# Nanobody mutants against a Cu(+) exporting ATPase

Target sequence, from a Cu(+) exporting ATPase: MTKIIMKLDTLTCPSCMTKIEGALNKMDGVKGVKVLFNASKIKAEVEPEIKGEALKQTVENLGYTVKDLKTKVSES

Starting nanobody, numbered sequentially along the chain: ELQLVESGGGLVQAGGSLTVSCAASGFTFSYYSMGWSRQAPGKERELVAGINKKGTIDYADTVKGRFTISRDNAKNTLYLQMNSLKPEDTAMYYCAKGFGNYDGGGDYYNYWGQGTQVTVSG

Predicted starting complex, target first:
């Protein structure tokens, strides 16, 4: 599995968490998503073929700004 | 290696029933939407049924009420139960692996099996 970490602009809306998690969890190859409201971060676990840019685009289509995107492989 | 292997096709009389299956390997089946398409000679490929990873199902209007898609994530197998078959259902039926919802565009399915022939005689 691959981990995708996105940093957003400061989240001001608790319902944003549900909206973002719902949209990303529908994507093919996505195992799980967690929105860290206080840190304004999204963590996702995805199949290796999934590009973080696809998740970023989905979040931006919902109206949120993604400031940074990082990809991490599973710890050995 | 990613593989989709369809089976269960054959000749059936109009009004009959048939179930086709798709064995999947080379990816984590449960994380992907899956679907069935068909292509009759001289026609464009038509999406028949889809099932997402949460079990939400969609059908083409031409088969709604007659076809049932299902999946068994423990067996990495996709099914299409076809009832009340008509001669116009005659086609090569293809299993498809989803790759949609990641950018709002592009391909909804990114891999197709070799197909299984279903022939409905009237």
């Amino acid at each position: 599995m691959t981990k995708i970490i996105m940093k957003l602009d400061t989240l001001t809306c608790p319902s944003c968490m549900t909206k973002i998690e719902g949209a990303l969890n529908k994507m093919d190859g996505v195992k799980g998503v967690k929105v860290l409201f206080n840190a304004s971060k999204i963590k996702a676990e995805v199949e290796p073929e999934i590009k973080g840019e696809a998740l970023k685009q989905t979040v931006e289509n919902l109206g949120y700004t993604v400031k940074d995107l990082k990809t991490k492989v599973s710890e050995s | 290696e990613l593989q989709l292997v369809e089976s269960g096709g054959g000749l059936v009389q109009a009004g009959g029933s048939l179930t086709v299956s798709c064995a999947a390997s080379g990816f984590t089946f449960s994380y992907y939407s899956m679907g069935w398409s068909r292509q009759a000679p001289g026609k464009e490929r038509e999406l028949v049924a889809g099932i997402n990873k949460k079990g939400t199902i969609d059908y083409a209007d031409t088969v709604k009420g007659r076809f049932t898609i299902s999946r068994d994530n423990a067996k990495n197998t996709l099914y299409l139960q076809m009832n009340s078959l008509k001669p116009e259902d005659t086609a090569m039926y293809y299993c498809a692996k989803g790759f949609g919802n990641y950018d709002g565009g592009g391909d909804y399915y990114n891999y197709w099996g070799q197909g299984t022939q279903v022939t409905v005689s009237g």

All structures are computed, and every judgment of stronger or weaker binding rests on a prediction of the interface rather than a measurement.

## 1. p.Thr28Asn and p.Tyr31Lys

With p.Thr28Asn and p.Tyr31Lys in CDR1, the mutant is expected to be a weaker binder than the starting nanobody, which remains the template for further mutation. Neither can be placed reliably on the target, so contacts cannot explain the difference.

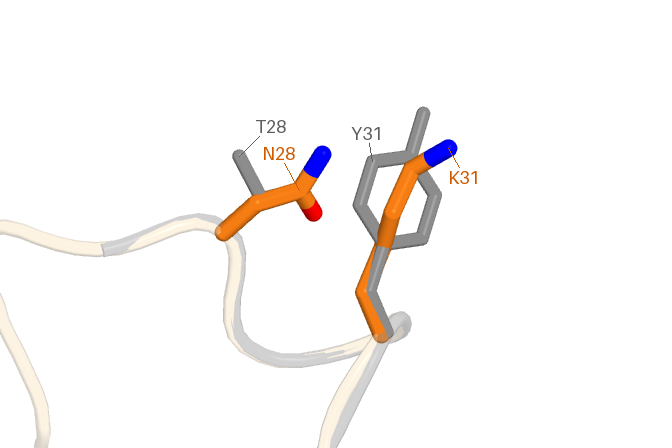
Mutations p.Thr28Asn and p.Tyr31Lys, with the template overlaid on the mutant's pose, old side chains gray, new ones orange and no target residue (otherwise blue) near enough to draw. Each close-up shows one of several predicted models, with close polar atoms joined by dashes; the text counts only contacts that most of the models share.

## 2. p.Gly100Pro

In CDR3, p.Gly100Pro is expected to give a weaker binder and is not kept. Proline restricts the backbone, but without a dependable model of either complex, the cause is unclear.

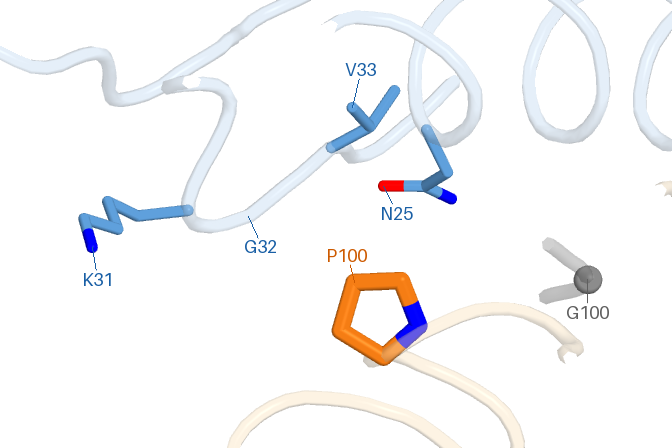
Mutation p.Gly100Pro, with the template overlaid on the mutant's pose, near target Asn25, Lys31, Gly32 and Val33.

## 3. p.Ser33Arg

A weaker binder is also expected from p.Ser33Arg in CDR1. Placement on the target remains uncertain, leaving no contacts to interpret, and the template is unchanged.

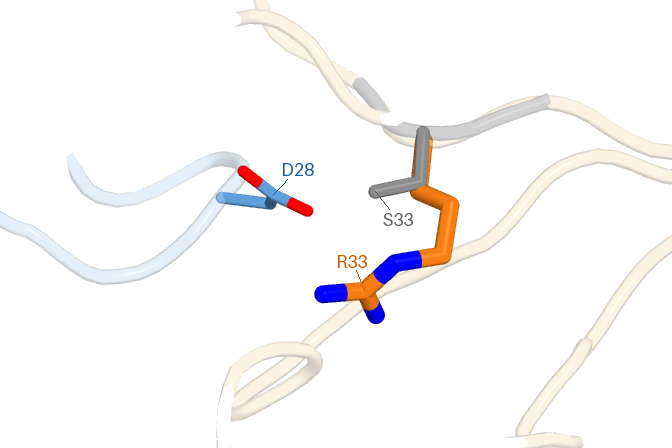
Mutation p.Ser33Arg near target Asp28, with the template overlaid on the mutant's pose.

## 4. p.Lys54Phe

The CDR2 mutant p.Lys54Phe is expected to be a stronger binder and becomes the template. The nanobody now adopts a well-defined position, with Phe54 against the target's helical Asn25 and Lys26. An aromatic ring may suit the hydrocarbon stretch of Lys26, whose positive charge could repel another lysine.

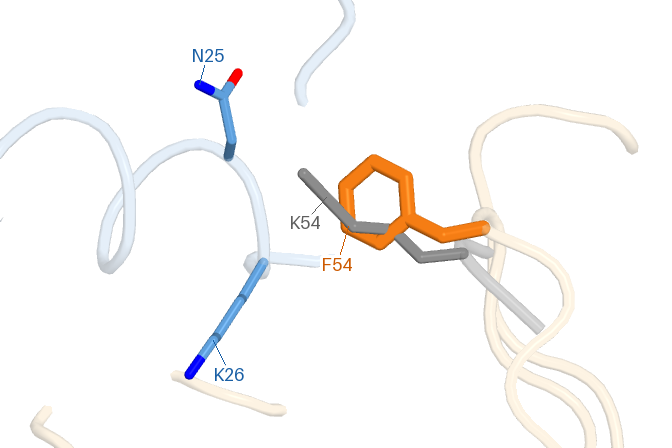
Mutation p.Lys54Phe beside target Asn25 and Lys26.

## 5. p.Phe99His and p.Asn101Glu

Together, p.Phe99His and p.Asn101Glu in CDR3 are expected to make a far weaker binder, and both are dropped. In the template, Phe99 rests against target Glu49 and Ile50, while Asn101 hydrogen-bonds to the backbone of target Lys26. The mutant has no reliable placement, and the two effects cannot be separated.

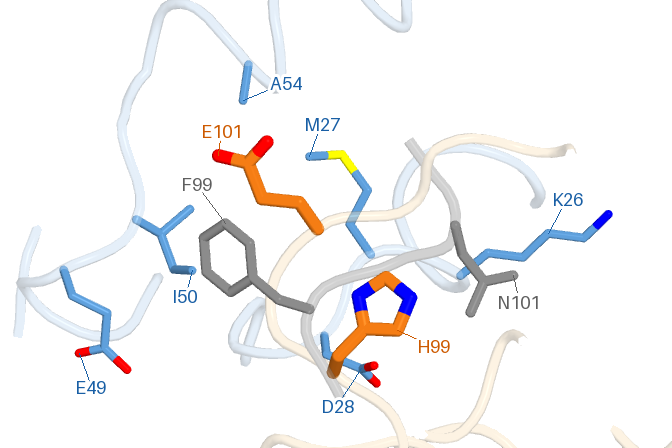
Mutations p.Phe99His and p.Asn101Glu with target Lys26, Asp28, Glu49 and Ile50.

## 6. p.Phe99Arg

On its own, p.Phe99Arg is expected to yield a far weaker binder, so Phe99 stays. The complex again becomes uncertain. Although target Asp28 and Glu49 offer negative charges, arginine probably cannot replace the ring's hydrophobic contact with target Ile50.

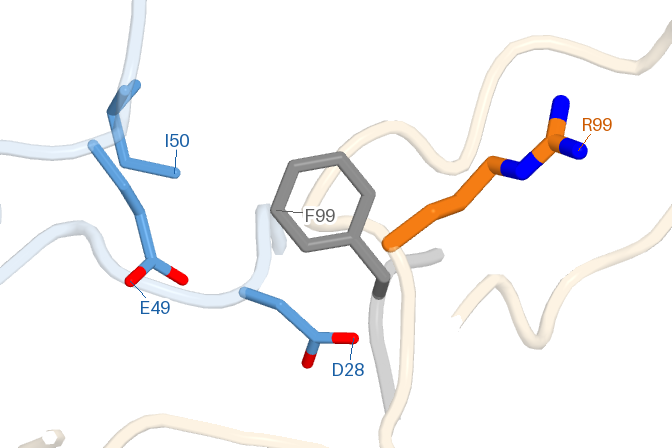
Mutation p.Phe99Arg with target Asp28, Glu49 and Ile50.

## 7. p.Tyr32Phe

The CDR1 mutant p.Tyr32Phe is expected to be a weaker binder and is set aside. The ring still meets target Asp28, Gly29, Glu47 and Glu49, but without its hydroxyl it loses the hydrogen bond to Glu49. Binder Asp103 also loses its hydrogen bond to target Asn61, and either loss may contribute.

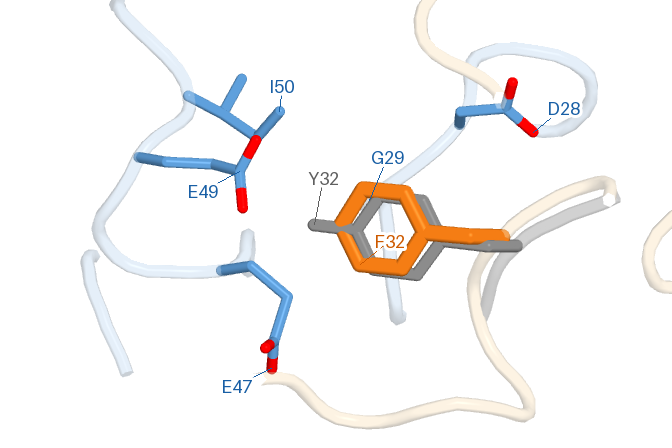
Mutation p.Tyr32Phe among target Asp28, Gly29, Glu47 and Glu49.

## 8. p.Tyr32Pro and p.Ser33Tyr

A far weaker binder is expected when p.Tyr32Pro accompanies p.Ser33Tyr, and neither is retained. The template's Tyr32 and Ser33 hydrogen-bond to target Glu49 and Asp28, respectively, whereas the mutant cannot be positioned with confidence. Proline may distort CDR1, or tyrosine may crowd a space suited to serine.

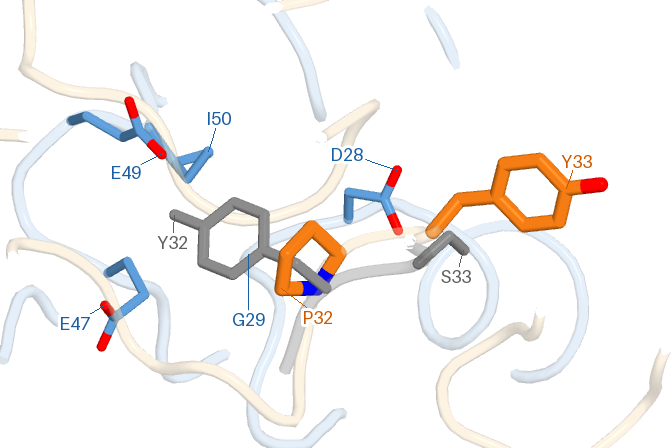
Mutations p.Tyr32Pro and p.Ser33Tyr, overlaid on the template's pose, near target Asp28, Glu47 and Glu49.

## 9. p.Gly100Pro

On the current template, p.Gly100Pro is expected to produce a stronger binder and is carried forward. Glycine's backbone hydrogen bonds to target Asp28 give way to proline packing against target Met27, Asp28, Ile50 and Ala54. Covering this largely hydrophobic patch apparently outweighs those bonds and the contacts lost by binder Asn101, Tyr102 and Asp103. The contrast with mutant 2 suggests that the benefit depends on Phe54 being present.

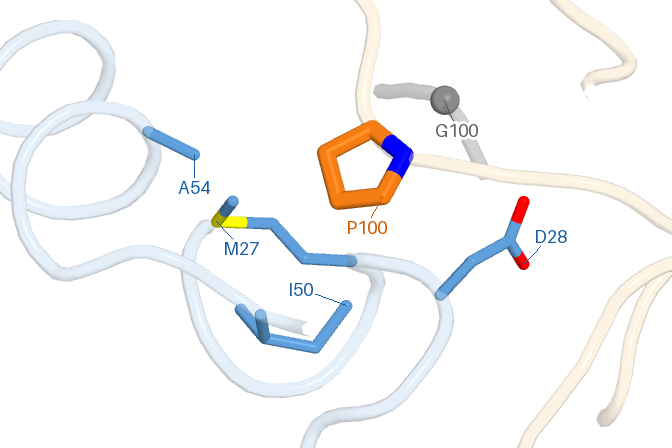
Mutation p.Gly100Pro, with the template overlaid on the mutant's pose, beside target Met27, Asp28, Ile50 and Ala54.

## 10. p.Phe99Tyr and p.Pro100Phe

The mutant carrying p.Phe99Tyr and p.Pro100Phe is expected to be a far weaker binder, so the template stands. Both positions lose contact with target Ile50, position 100 also leaves target Asp28, and binder Tyr102 leaves target Ala54. The larger side chains may fit poorly, though neither can be blamed individually.

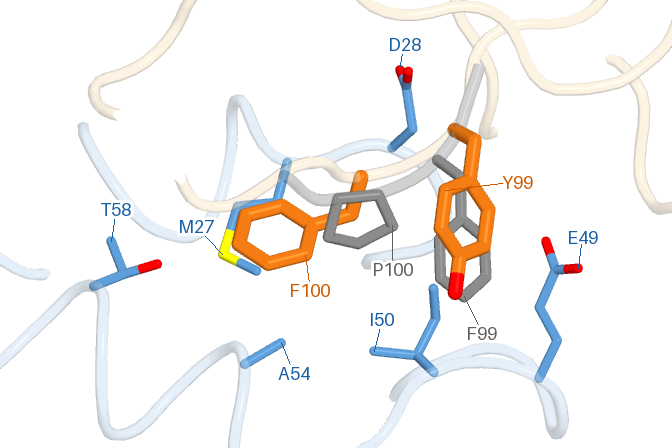
Mutations p.Phe99Tyr and p.Pro100Phe with target Met27, Asp28, Glu49, Ile50 and Ala54.

## 11. p.Tyr102Pro and p.Asp107Gly

Combining p.Tyr102Pro and p.Asp107Gly is expected to give a stronger binder, and both enter the template. Whereas Tyr102 lies against target Ala54, Pro102 only grazes Glu53, Ala54 and Gln57. Position 107 makes no lasting contact in either form. The backbones of binder Asp103 and Gly104 gain hydrogen bonds to target Asn61, suggesting that one or both mutations reshape CDR3.

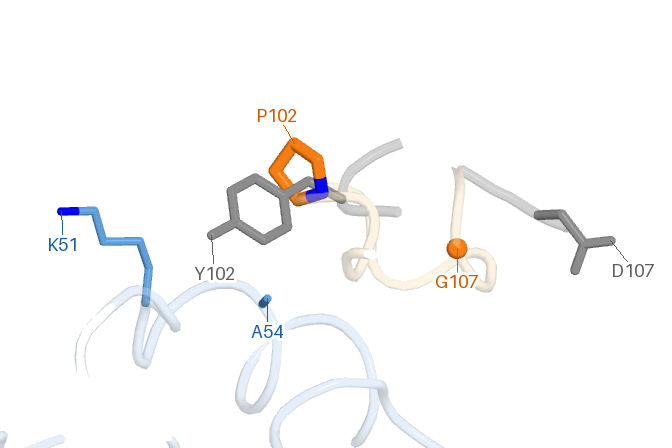
Mutations p.Tyr102Pro and p.Asp107Gly with target Lys51 and Ala54.

## 12. p.Phe54Trp

With p.Phe54Trp, the nanobody is expected to be a weaker binder, and Phe54 is retained. Tryptophan still contacts target Asn25 and Lys26, but the CDR3 hydrogen bonds to target Asn61 disappear. The bulkier ring may shift how the nanobody sits.

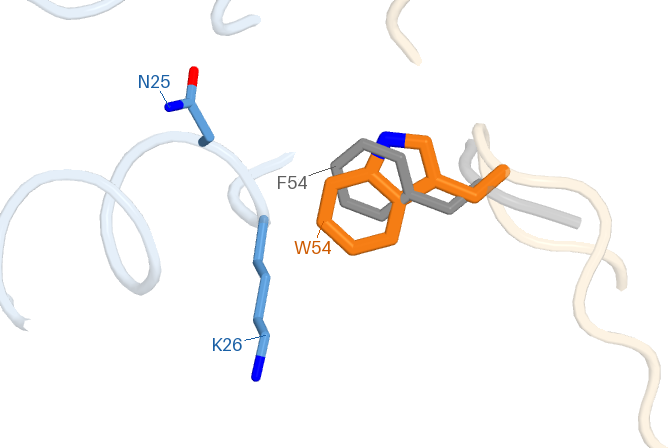
Mutation p.Phe54Trp beside target Asn25 and Lys26.

## 13. p.Thr28Asn

Introduced alone, p.Thr28Asn is expected to make a weaker binder and is discarded. Asparagine preserves threonine's hydrogen bonds to target Glu47 and adds packing there, yet CDR3 loses its bonds to target Asn61. That distant loss may outweigh the local gain.

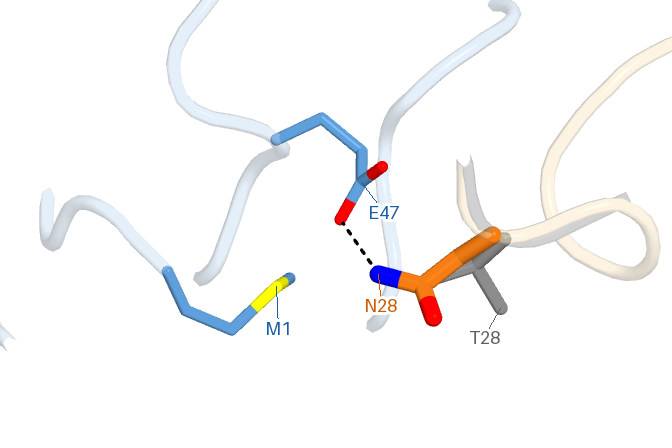
Mutation p.Thr28Asn near target Met1 and Glu47.

## 14. p.Phe99Lys

The expectation for p.Phe99Lys is a far weaker binder, leaving the template unchanged. The backbone hydrogen bond to target Asp28 survives, but packing against target Glu49 and Ile50 is lost, and binder Phe54 parts from target Asn25. As with arginine, positive charge seems a poor substitute for the ring.

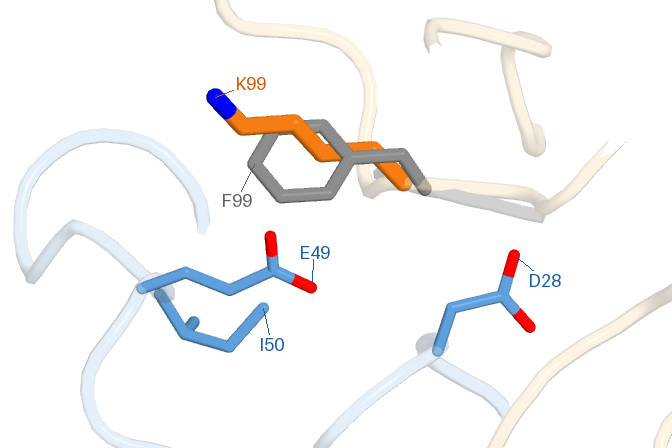
Mutation p.Phe99Lys with target Asp28, Glu49 and Ile50.

## 15. p.Tyr31Trp and p.Tyr32Phe

The double mutant with p.Tyr31Trp and p.Tyr32Phe is expected to be a stronger binder and becomes the template. Trp31 keeps the backbone hydrogen bond to target Gly29 and the contacts with Lys31 and Glu47, while its other packing shifts from Gly29 to Val30. Phe32 gives up the hydrogen bond to target Glu49 but reaches Ile50. These hydrophobic gains may also offset the loss of binder Thr28's backbone bond to target Glu47 and binder Phe54's contact with target Lys26.

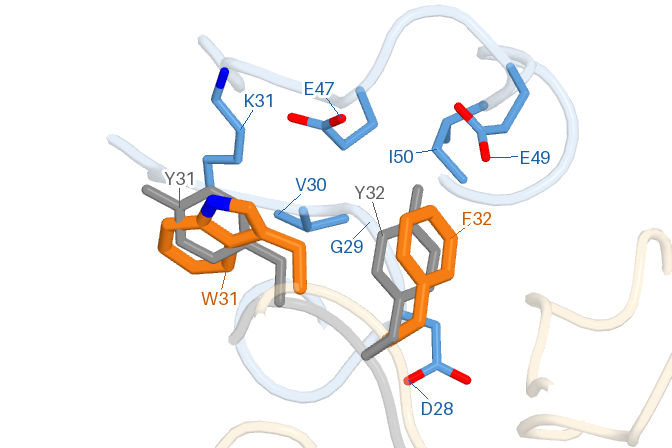
Mutations p.Tyr31Trp and p.Tyr32Phe among target Gly29, Val30, Lys31, Glu47, Glu49 and Ile50.

## 16. p.Trp31Tyr

The reversion p.Trp31Tyr is expected to give a weaker binder, so Trp31 stays. Tyrosine loses the packing against target Val30, although binder Phe54 and Pro100 pick up contacts with target Lys26 and Ala54, respectively. This isolates a benefit of tryptophan alongside Phe32, plausibly from its greater reach.

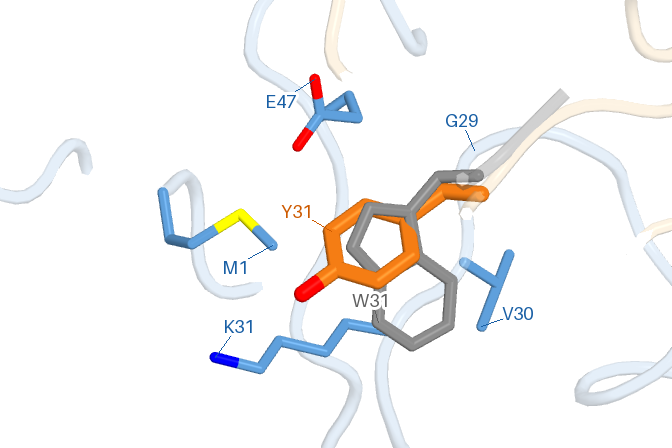
Mutation p.Trp31Tyr with target Gly29, Val30, Lys31 and Glu47.

## Final design and target preferences

The best design is mutant 15, which is expected to be a far stronger binder than the starting nanobody. It carries p.Tyr31Trp, p.Tyr32Phe, p.Lys54Phe, p.Gly100Pro, p.Tyr102Pro and p.Asp107Gly.

Final sequence: ELQLVESGGGLVQAGGSLTVSCAASGFTFSWFSMGWSRQAPGKERELVAGINKFGTIDYADTVKGRFTISRDNAKNTLYLQMNSLKPEDTAMYYCAKGFPNPDGGGGYYNYWGQGTQVTVSG

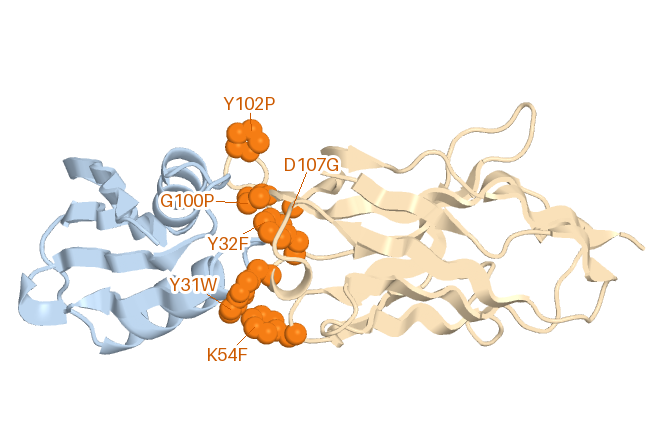
The final complex, with the target pale blue, the nanobody pale orange and side chains that differ from the start as orange spheres.

The predictions favor hydrophobic rings over the target loops around Asp28 and Ile50: tryptophan at binder position 31, an aromatic residue at 32, phenylalanine at 99 and proline at 100, supported by phenylalanine at 54 against the helix bearing target Asn25. Phe32 appears in an improved design only together with Trp31.

Polar contacts complete the modelled interface. Binder Thr28 and Ser33 hydrogen-bond to target Glu47 and Asp28, binder Lys53 bonds to the backbone of target Asn25, Met27 and Val30, and binder Lys97 forms a salt bridge with target Glu49. Pro102 and Gly107 are favored as a pair, with the CDR3 backbone reaching target Asn61.

The predictions disfavor asparagine at binder position 28, tryptophan at 54, and the pairs Pro32 with Tyr33 and Tyr99 with Phe100. They also weigh heavily against a positive charge at 99, despite the acidic target residues nearby.